# Mutating a minibinder against a GIY-YIG domain protein

The starting design is an 84-residue minibinder that lays one strand along a strand of its target and rests a helix beside it. The target is a GIY-YIG domain-containing protein from Candidatus Omnitrophica bacterium CG1_02_49_16.

Target sequence: MAAQSRGYVYLLRSLKDKNFYLGWAVDLERRLDAHNKGLNPSTKARRPFEIVSYEACSSPKLAKDRERRLKHNPNMLSCLKKRALLCTSMPVGRKEAVG

Starting design: QMKFFITFENIKSLFKVIEEIEDEAKKISPNFVISANKIGENLFEVRVKLLDSSGKIILKQYIFKEFLEKKMKEGVISIEFIKQ

A model of the two together, with the target as the first chain:
């Protein structure tokens, strides 16, 4: 199969400063764990992080391309951030029940 | 485009269910994008796009429905399908 590995573009929110971090990875779980363990210098001081959005793409190239588009299109990134903020500040109409 | 919601106990459980959805999507098309967006404490909105070789969306979603209904019976996820 030509597409044996997957790529992920992800948006994290810092629980410390409430701001976001956009990235991509081939292993999302390990990348999130690395951020929260302080293994990434750019995010070490901002720990801990929660994931608020991600896209699982059929290839690493597709994920890299989507991350690049988000980084270079402030309107697209802003819309994604606003969606994330709305779900944390507007509980009416949708239950926050755990399954 | 298929849209549904996933509830979970922890984030690792979400990652596992999404990976299973990735595996199902690959059976239909080698090209796909699955987006997961947080809409509550342990609740994500999930959307699945299957793409052809030119990047156009393929609308063949009923195999995912059967898979997701099975996962609902297992109690792992809660599903709400949205008509296109």
């Amino acid at each position: 199969m030509a597409a044996q590995s997957r790529g992920y573009v992800y948006l994290l929110r810092s629980l410390k400063d409430k701001n976001f971090y956009l990235g991509w990875a081939v292993d999302l779980e390990r990348r999130l764990d690395a951020h929260n363990k302080g293994l990434n210098p750019s995010t070490k001081a901002r720990r801990p992080f929660e994931i608020v959005s991600y896209e699982a793409c059929s290839s690493p190239k597709l994920a890299k391309d989507r991350e690049r588009r988000l980084k270079h299109n402030p309107n697209m990134l802003s819309c994604l951030k606003k969606r994330a903020l709305l779900c944390t500040s507007m509980p009416v109409g949708r239950k926050e029940a755990v399954g | 485009q298929m849209k549904f919601f996933i509830t979970f106990e922890n984030i690792k459980s979400l990652f596992k269910v999404i990976e299973e959805i990735e595996d199902e999507a690959k059976k239909i098309s080698p090209n796909f994008v699955i987006s997961a967006n947080k809409i509550g404490e342990n609740l994500f909105e999930v959307r699945v796009k299957l793409l052809d070789s030119s990047g156009k969306i393929i609308l063949k979603q009923y195999i995912f429905k059967e898979f997701l209904e099975k996962k609902m019976k297992e109690g792992v996820i809660s599903i709400e399908f949205i008509k296109q």

Binder strand 2 makes backbone hydrogen bonds with target V52, Y54, A56 and S58. On binder helix 1, F15 nestles among target L28, E29, L32, I51 and Y54, while E22 and D23 form salt bridges with target R6.

All structures and binding outcomes here are computed, not measured. Each mutant is compared with the parent sequence, the best design so far, which changes only where stated. Residues belong to the binder unless marked as the target's.

## L14F and L43F

L14 grazes target Y54, and L43 has no lasting target contact. Would ordering this mutant be expected to give a better binder?

Result: No, a far worse one is predicted. F14 settles against target Y54 and F43 brushes target P91. F15 loses its contact with that tyrosine, suggesting that the added ring at 14 displaces it.

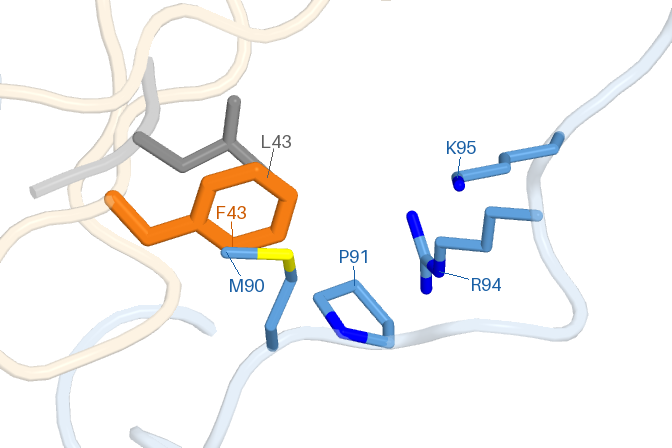
L43F near target M90 and P91, with the old side chain gray, the new one orange and target residues blue. Only one of the repeated predictions is pictured each time, with dashes for its possible hydrogen bonds; the text follows the consensus of the predictions, so the two can differ.

## I18Y and L43W

I18 rests against target Y54, while L43 lies off the interface. How does this pair rate: helps, hurts or neutral?

Result: It hurts predicted binding badly. Y18 still meets target Y54 and W43 reaches target M90, but the binder shifts and F15 loses target Y54. Extra bulk may pry the helix out of place.

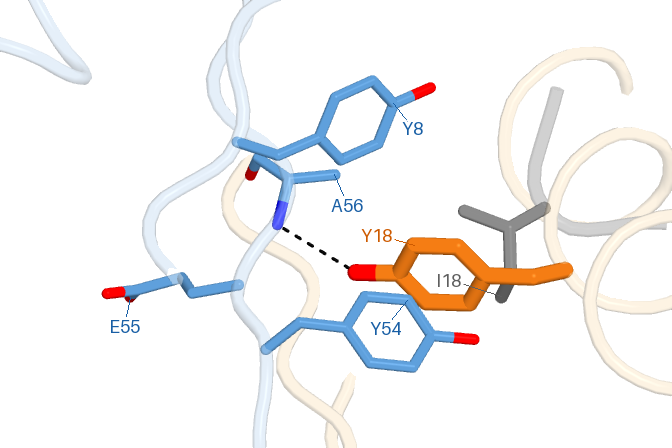
I18Y beside target Y8, Y54 and A56.

## N37L, G40E and F44D

N37 hydrogen-bonds to target S53 and touches target R83, G40 grazes target C87, and F44 leans on target I51. Are these mutations likely to reinforce the interaction?

Result: No, it is predicted to be severely undermined, and no reliable binding arrangement emerges. A lost hydrogen bond and a charge placed against a hydrophobic surface could both contribute.

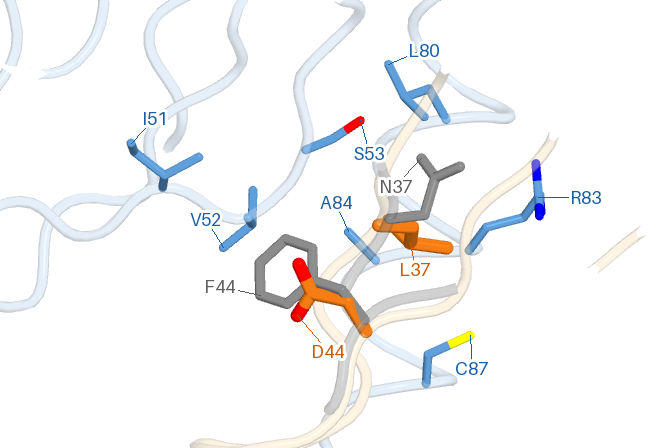
N37L and F44D with target I51, S53 and R83.

## K12E, K26Y and F32L

K12 forms a salt bridge with target E29, K26 lies near target R6, and F32 adjoins target S58. Is this mutant a weaker or stronger partner?

Result: Much weaker, the prediction suggests. Y26 meets target R6 and S58, but E12 loses the salt bridge and L32 the backbone bonds to target S58. Charge repulsion and a loosened strand are plausible causes.

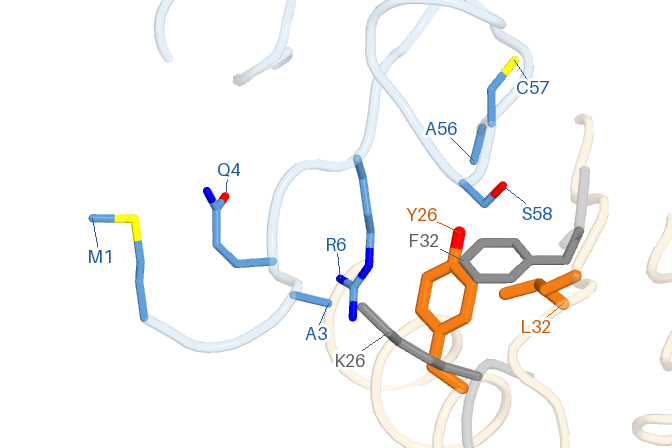
F32L and K26Y near target R6, A56 and S58.

## V33I and G40K

On strand 2, V33 touches target E55 and G40 skims target C87. Does this pair hurt or help binding?

Result: It helps predicted binding, and both mutations enter the parent sequence. I33 reaches target E55, C57, L62 and R66, whereas K40 finds no lasting partner. Isoleucine's extra carbon may fill spare room, although neither mutation is tested alone.

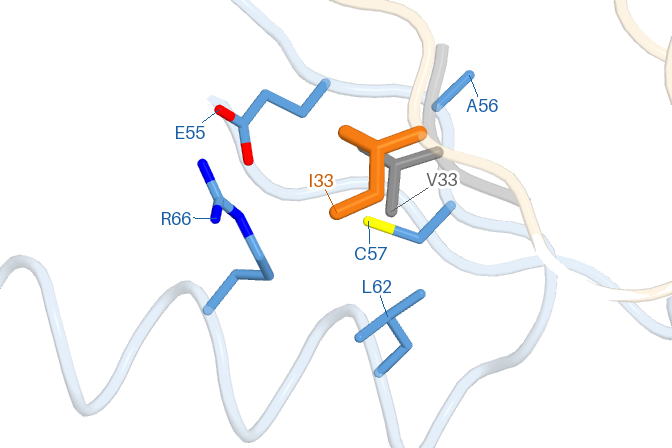
V33I among target E55, C57, L62 and R66.

## F32W, F44W and I77V

F32 lies against target R6 and S58, F44 against target I51, and I77 in a loop off the interface. Would ordering this mutant give a better binder?

Result: No, a roughly equivalent one is predicted. W32 adds target A56 and C57, and W44 spreads along target I51 to Y54, while V77 stays clear. I33 loses target R66. The broader coverage brings no evident gain.

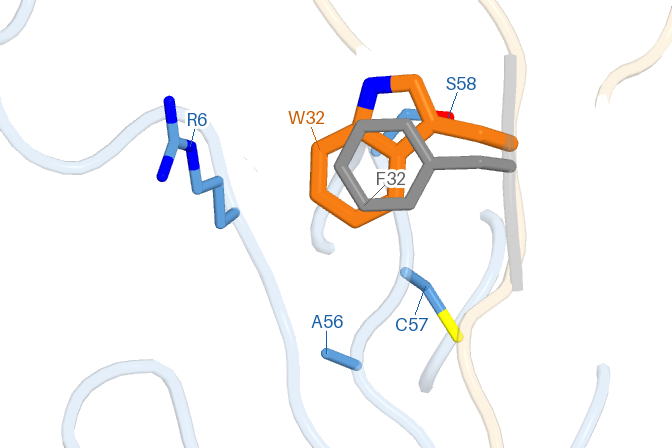
F32W with target R6, A56, C57 and S58.

## A36G, K40L and E80D

A36 meets target Y54 through both backbone and side chain, while K40 and E80 have no regular target partners. Is this set helpful, harmful or neutral?

Result: Very harmful to predicted binding. G36 keeps the backbone pairing, and L40 and D80 remain unengaged, but F15 loses target Y54. Glycine removes a methyl group and adds flexibility, which may unsettle this patch.

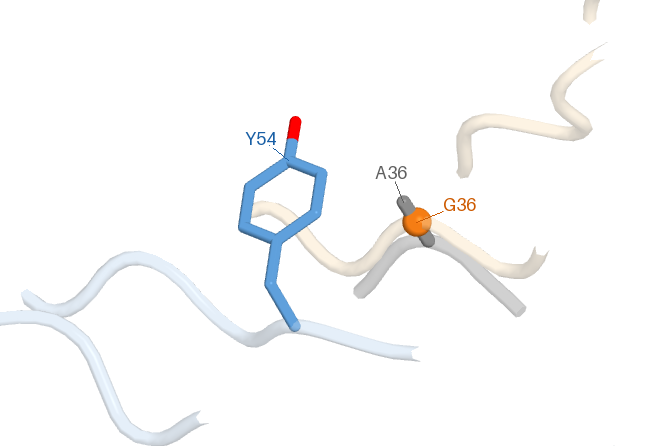
A36G beside target Y54.

## I33L, N37W and K38H

I33 contacts target E55, C57, L62 and R66. N37 hydrogen-bonds to target S53, and K38 pairs with the charge of target E50. Is this mutant likely to reinforce the interaction?

Result: No, it is predicted to undermine it. W37 adds target L80 and A84 but gives up the hydrogen bond, L33 keeps only target E55, and H38 loses the salt bridge. These losses probably outweigh the added surface.

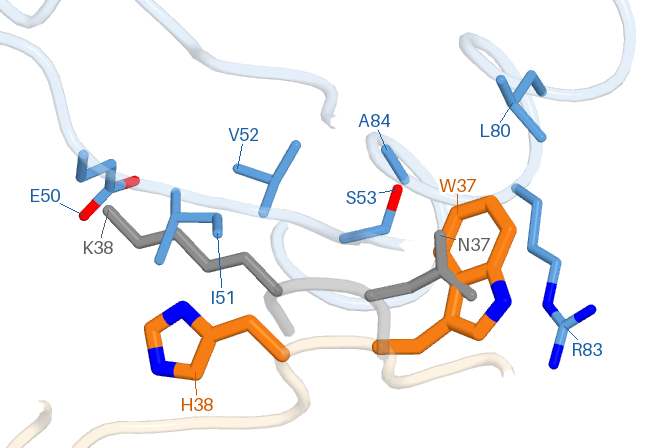
N37W and K38H near target E50, S53, L80 and R83.

## F15A, A25I and K38Q

F15 fills the patch around target L28, I51 and Y54, A25 lacks a target partner, and K38 bridges to target E50. Is this mutant a weaker or stronger partner?

Result: Far weaker by prediction, with no dependable placement on the target. Removing the ring probably leaves a hydrophobic gap, though losing the lysine's charge may also matter.

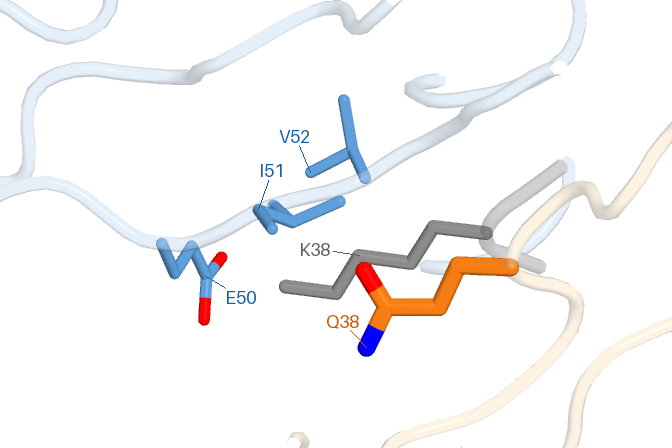
K38Q with target E50, I51 and V52.

## N10E and F32W

N10 sits in a loop without lasting target contact, and F32 touches target R6 and S58. Do these mutations hurt or help binding?

Result: Neither, as modelled. W32 again adds target A56 and C57, E10 stays unengaged, and I33 loses target R66. Phenylalanine may already supply what position 32 needs.

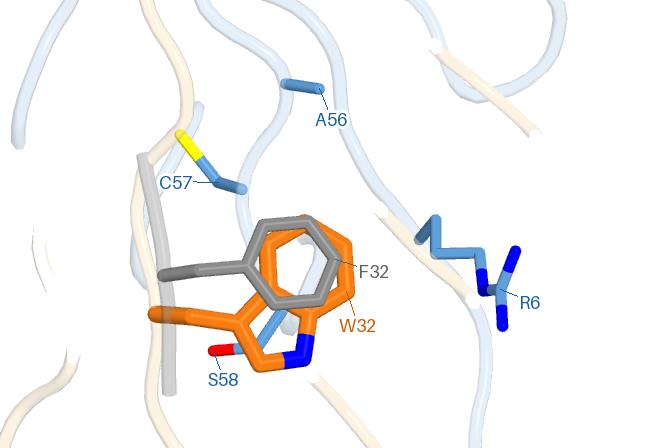
F32W beside target R6 and A56 to S58.

## F32W and F44W

F32 meets target R6 and S58 at one end of the paired strands, and F44 meets target I51 near the other. Would ordering this pair give a better binder?

Result: No, predicted binding is about the same. Both tryptophans cover more of the target strand, so there seems to be room for larger rings but little reward for them.

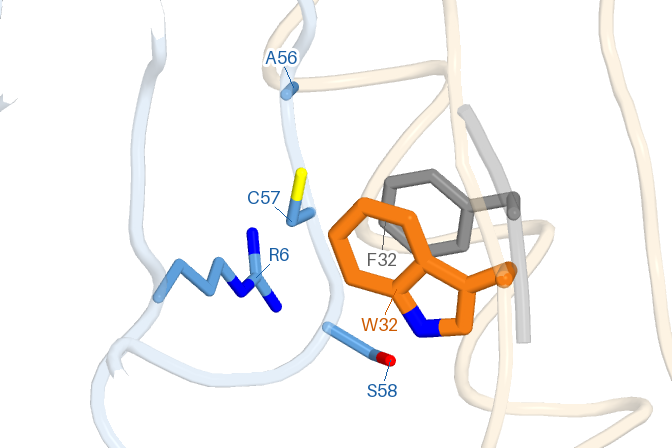
F32W against target R6, C57 and S58.

## F15M, I18L and L43E

F15 and I18 both touch target Y54, while L43 stays off the interface. How does this set rate: helps, hurts or neutral?

Result: It hurts greatly in the prediction. L18 keeps target Y54 and E43 finds no partner, but M15 retains only target L28 and E29. F32 also loses its backbone bonds to target S58. Flexible methionine may be a poor substitute for a broad, flat ring.

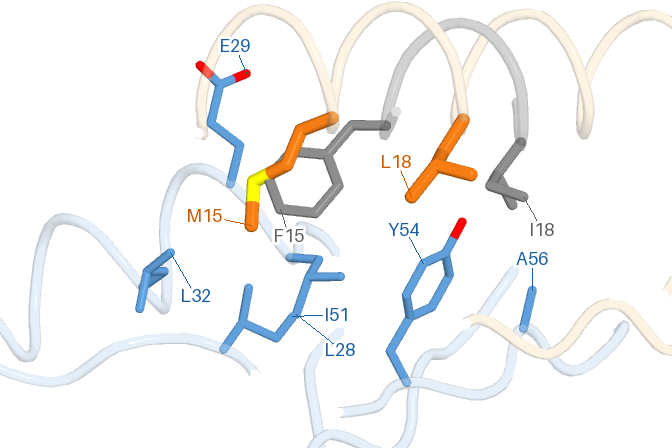
F15M and I18L among target L28, E29, I51 and Y54.

## D23T and F32L

D23 forms a salt bridge with target R6, and F32 lies against target R6 and S58. Is the interaction likely to be reinforced by this pair?

Result: No, the prediction is that it weakens. T23 offers target R6 only a hydrogen bond, and L32 merely skims target A56 and S58. Leucine again coincides with lost backbone bonds, hinting that a ring steadies this end of the strand.

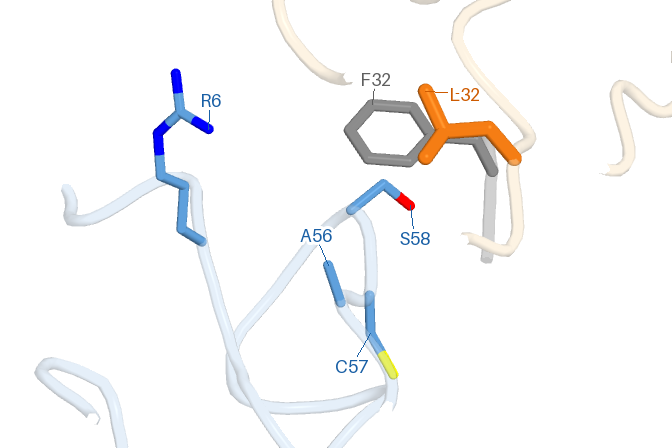
F32L near target R6, A56 and S58.

## K26H and E80D

K26 sits near target R6, another positive residue, while E80 on strand 4 is off the interface. Is this mutant a weaker or stronger partner?

Result: Apparently neither, as computed. H26 only brushes target R6, and D80 remains clear. Removing the like charge changes little, so any repulsion is probably mild.

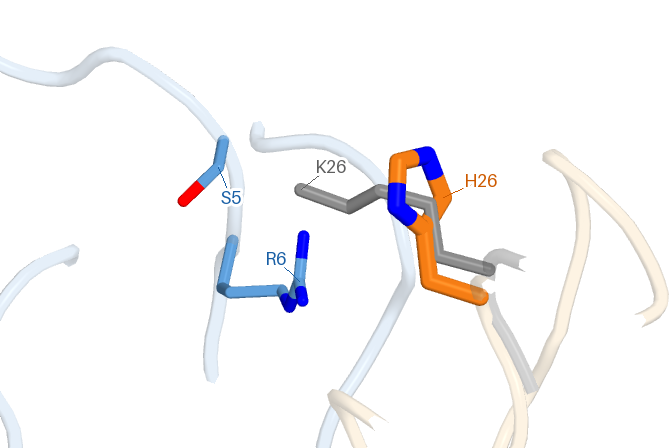
K26H beside target S5 and R6.

## F32W and S35R

F32 touches target R6 and S58, and S35 grazes target Y54 and E55. Does this pair hurt or help binding?

Result: Neither, by prediction. W32 broadens its contacts as before. R35 forms a salt bridge with target E55 but approaches target R66, and I33 loses target L62 and R66. The gains and costs may cancel.

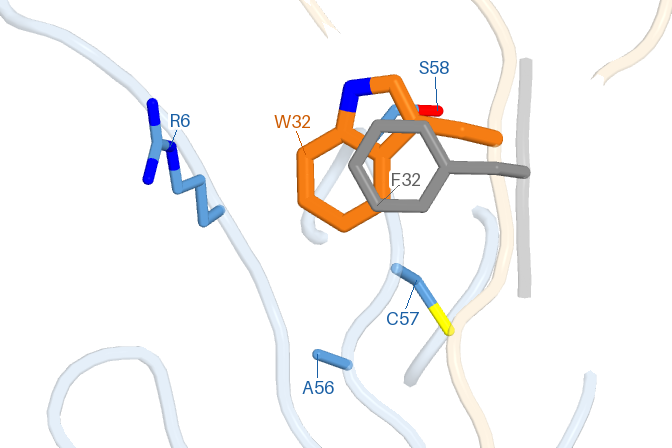
F32W alongside target R6, A56 and S58.

## I18L, N31E and F44Y

I18 rests on target Y54, N31 skims target S58, and F44 leans on target I51. Would ordering this mutant give a better binder?

Result: No, a much worse one is expected. L18 and E31 keep similar contacts, while Y44 hydrogen-bonds to the backbone of target I51. K12 loses target E29 and F15 loses target Y54, perhaps because the new hydroxyl or leucine's different branching nudges the helix.

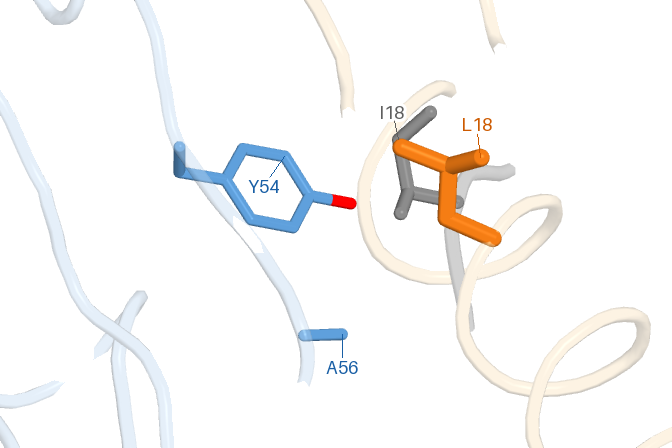
I18L with target Y54 and A56.

## L14A, F15E and I33V

L14 grazes target Y54, F15 occupies the adjoining hydrophobic patch, and I33 reaches target L62 and R66. Are these mutations likely to reinforce the interaction?

Result: No, it is predicted to be badly undermined, and the binder finds no convincing position. Burying a charge at 15 is a likely cause, though trimming the other side chains may contribute.

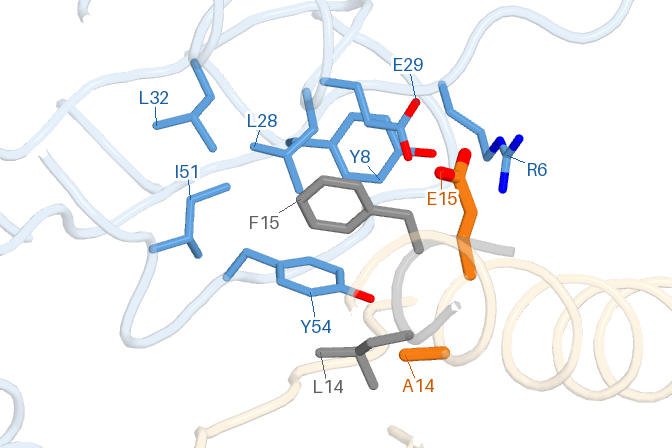
F15E and L14A near target L28, L32, I51 and Y54.

## F15Y and I18F

F15 spans target L28, E29, L32, I51 and Y54, and I18 shares that tyrosine. Is this mutant a weaker or stronger partner?

Result: Much weaker, as modelled. F18 still meets target Y54, but Y15 keeps only target E29. Its hydroxyl may suit the nonpolar patch poorly, or the neighboring ring may crowd it out.

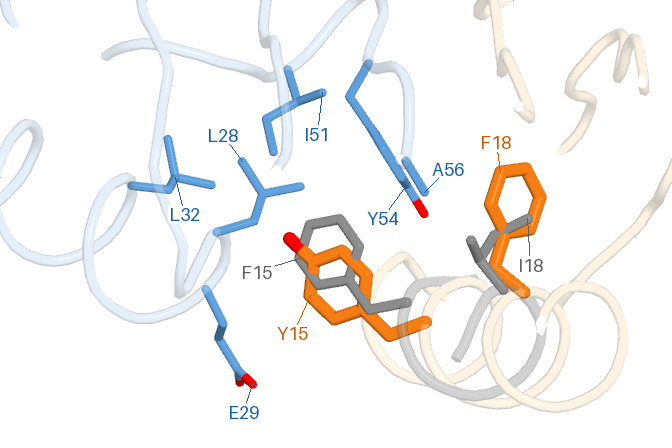
F15Y and I18F among target L28, E29, I51 and Y54.

## F32W, F44W and F64I

F32 touches target R6 and S58, F44 touches target I51, and F64 on helix 2 has no lasting target contact. Is this mutant a weaker or stronger partner?

Result: Stronger, the prediction suggests, and all three mutations enter the parent sequence. The tryptophans spread along the target strand as before, and N31 gains a hydrogen bond to target S58. Since the tryptophan pair alone is neutral, F64I makes the difference in this background. I64 stays off the target, so its contacts do not explain why; it may adjust the binder's own packing.

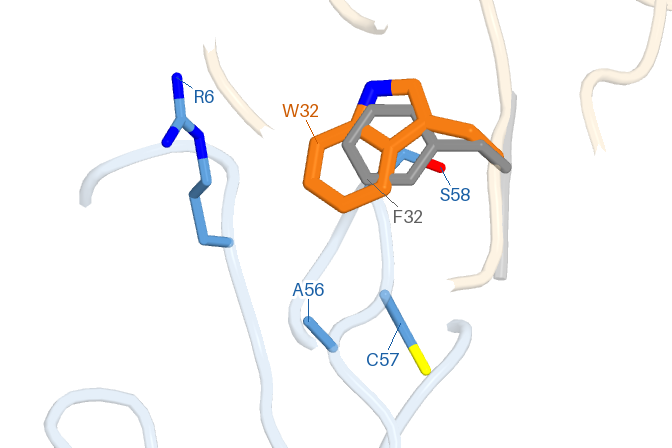
F32W next to target R6, A56, C57 and S58.

## The design with F32W, V33I, G40K, F44W and F64I

The best design overall carries these five mutations and is predicted to bind far better than the starting design.

Final sequence: QMKFFITFENIKSLFKVIEEIEDEAKKISPNWIISANKIKENLWEVRVKLLDSSGKIILKQYIIKEFLEKKMKEGVISIEFIKQ

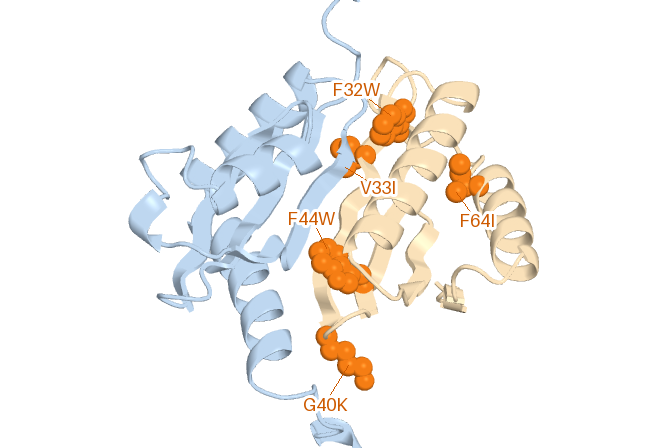
The whole final complex, with the target pale blue, the binder pale orange and side chains that differ from the start as orange spheres.

## What this target wants from a binder

The predictions favor a binder strand paired with target V52 to S58, beside a helix that seats F15 against target L28, I51 and Y54. Every mutant with a large predicted loss either breaks the contact between F15 and target Y54 or cannot be placed reliably. Around that ring, the favored designs keep L14, I18 and the small A36.

Along the target strand, they carry phenylalanine or tryptophan at 32 and 44, and isoleucine at 33. Polar partners border this surface: E22 and D23 for target R6, N37 for target S53, and K38 for target E50. Away from the interface, I64 is favored alongside the two tryptophans.

The predictions argue against replacing F15, crowding it with rings at 14 or 18, or placing leucine at 32, glycine at 36 or aspartate at 44. These mutations all occur in combinations, so each individual warning is an inference.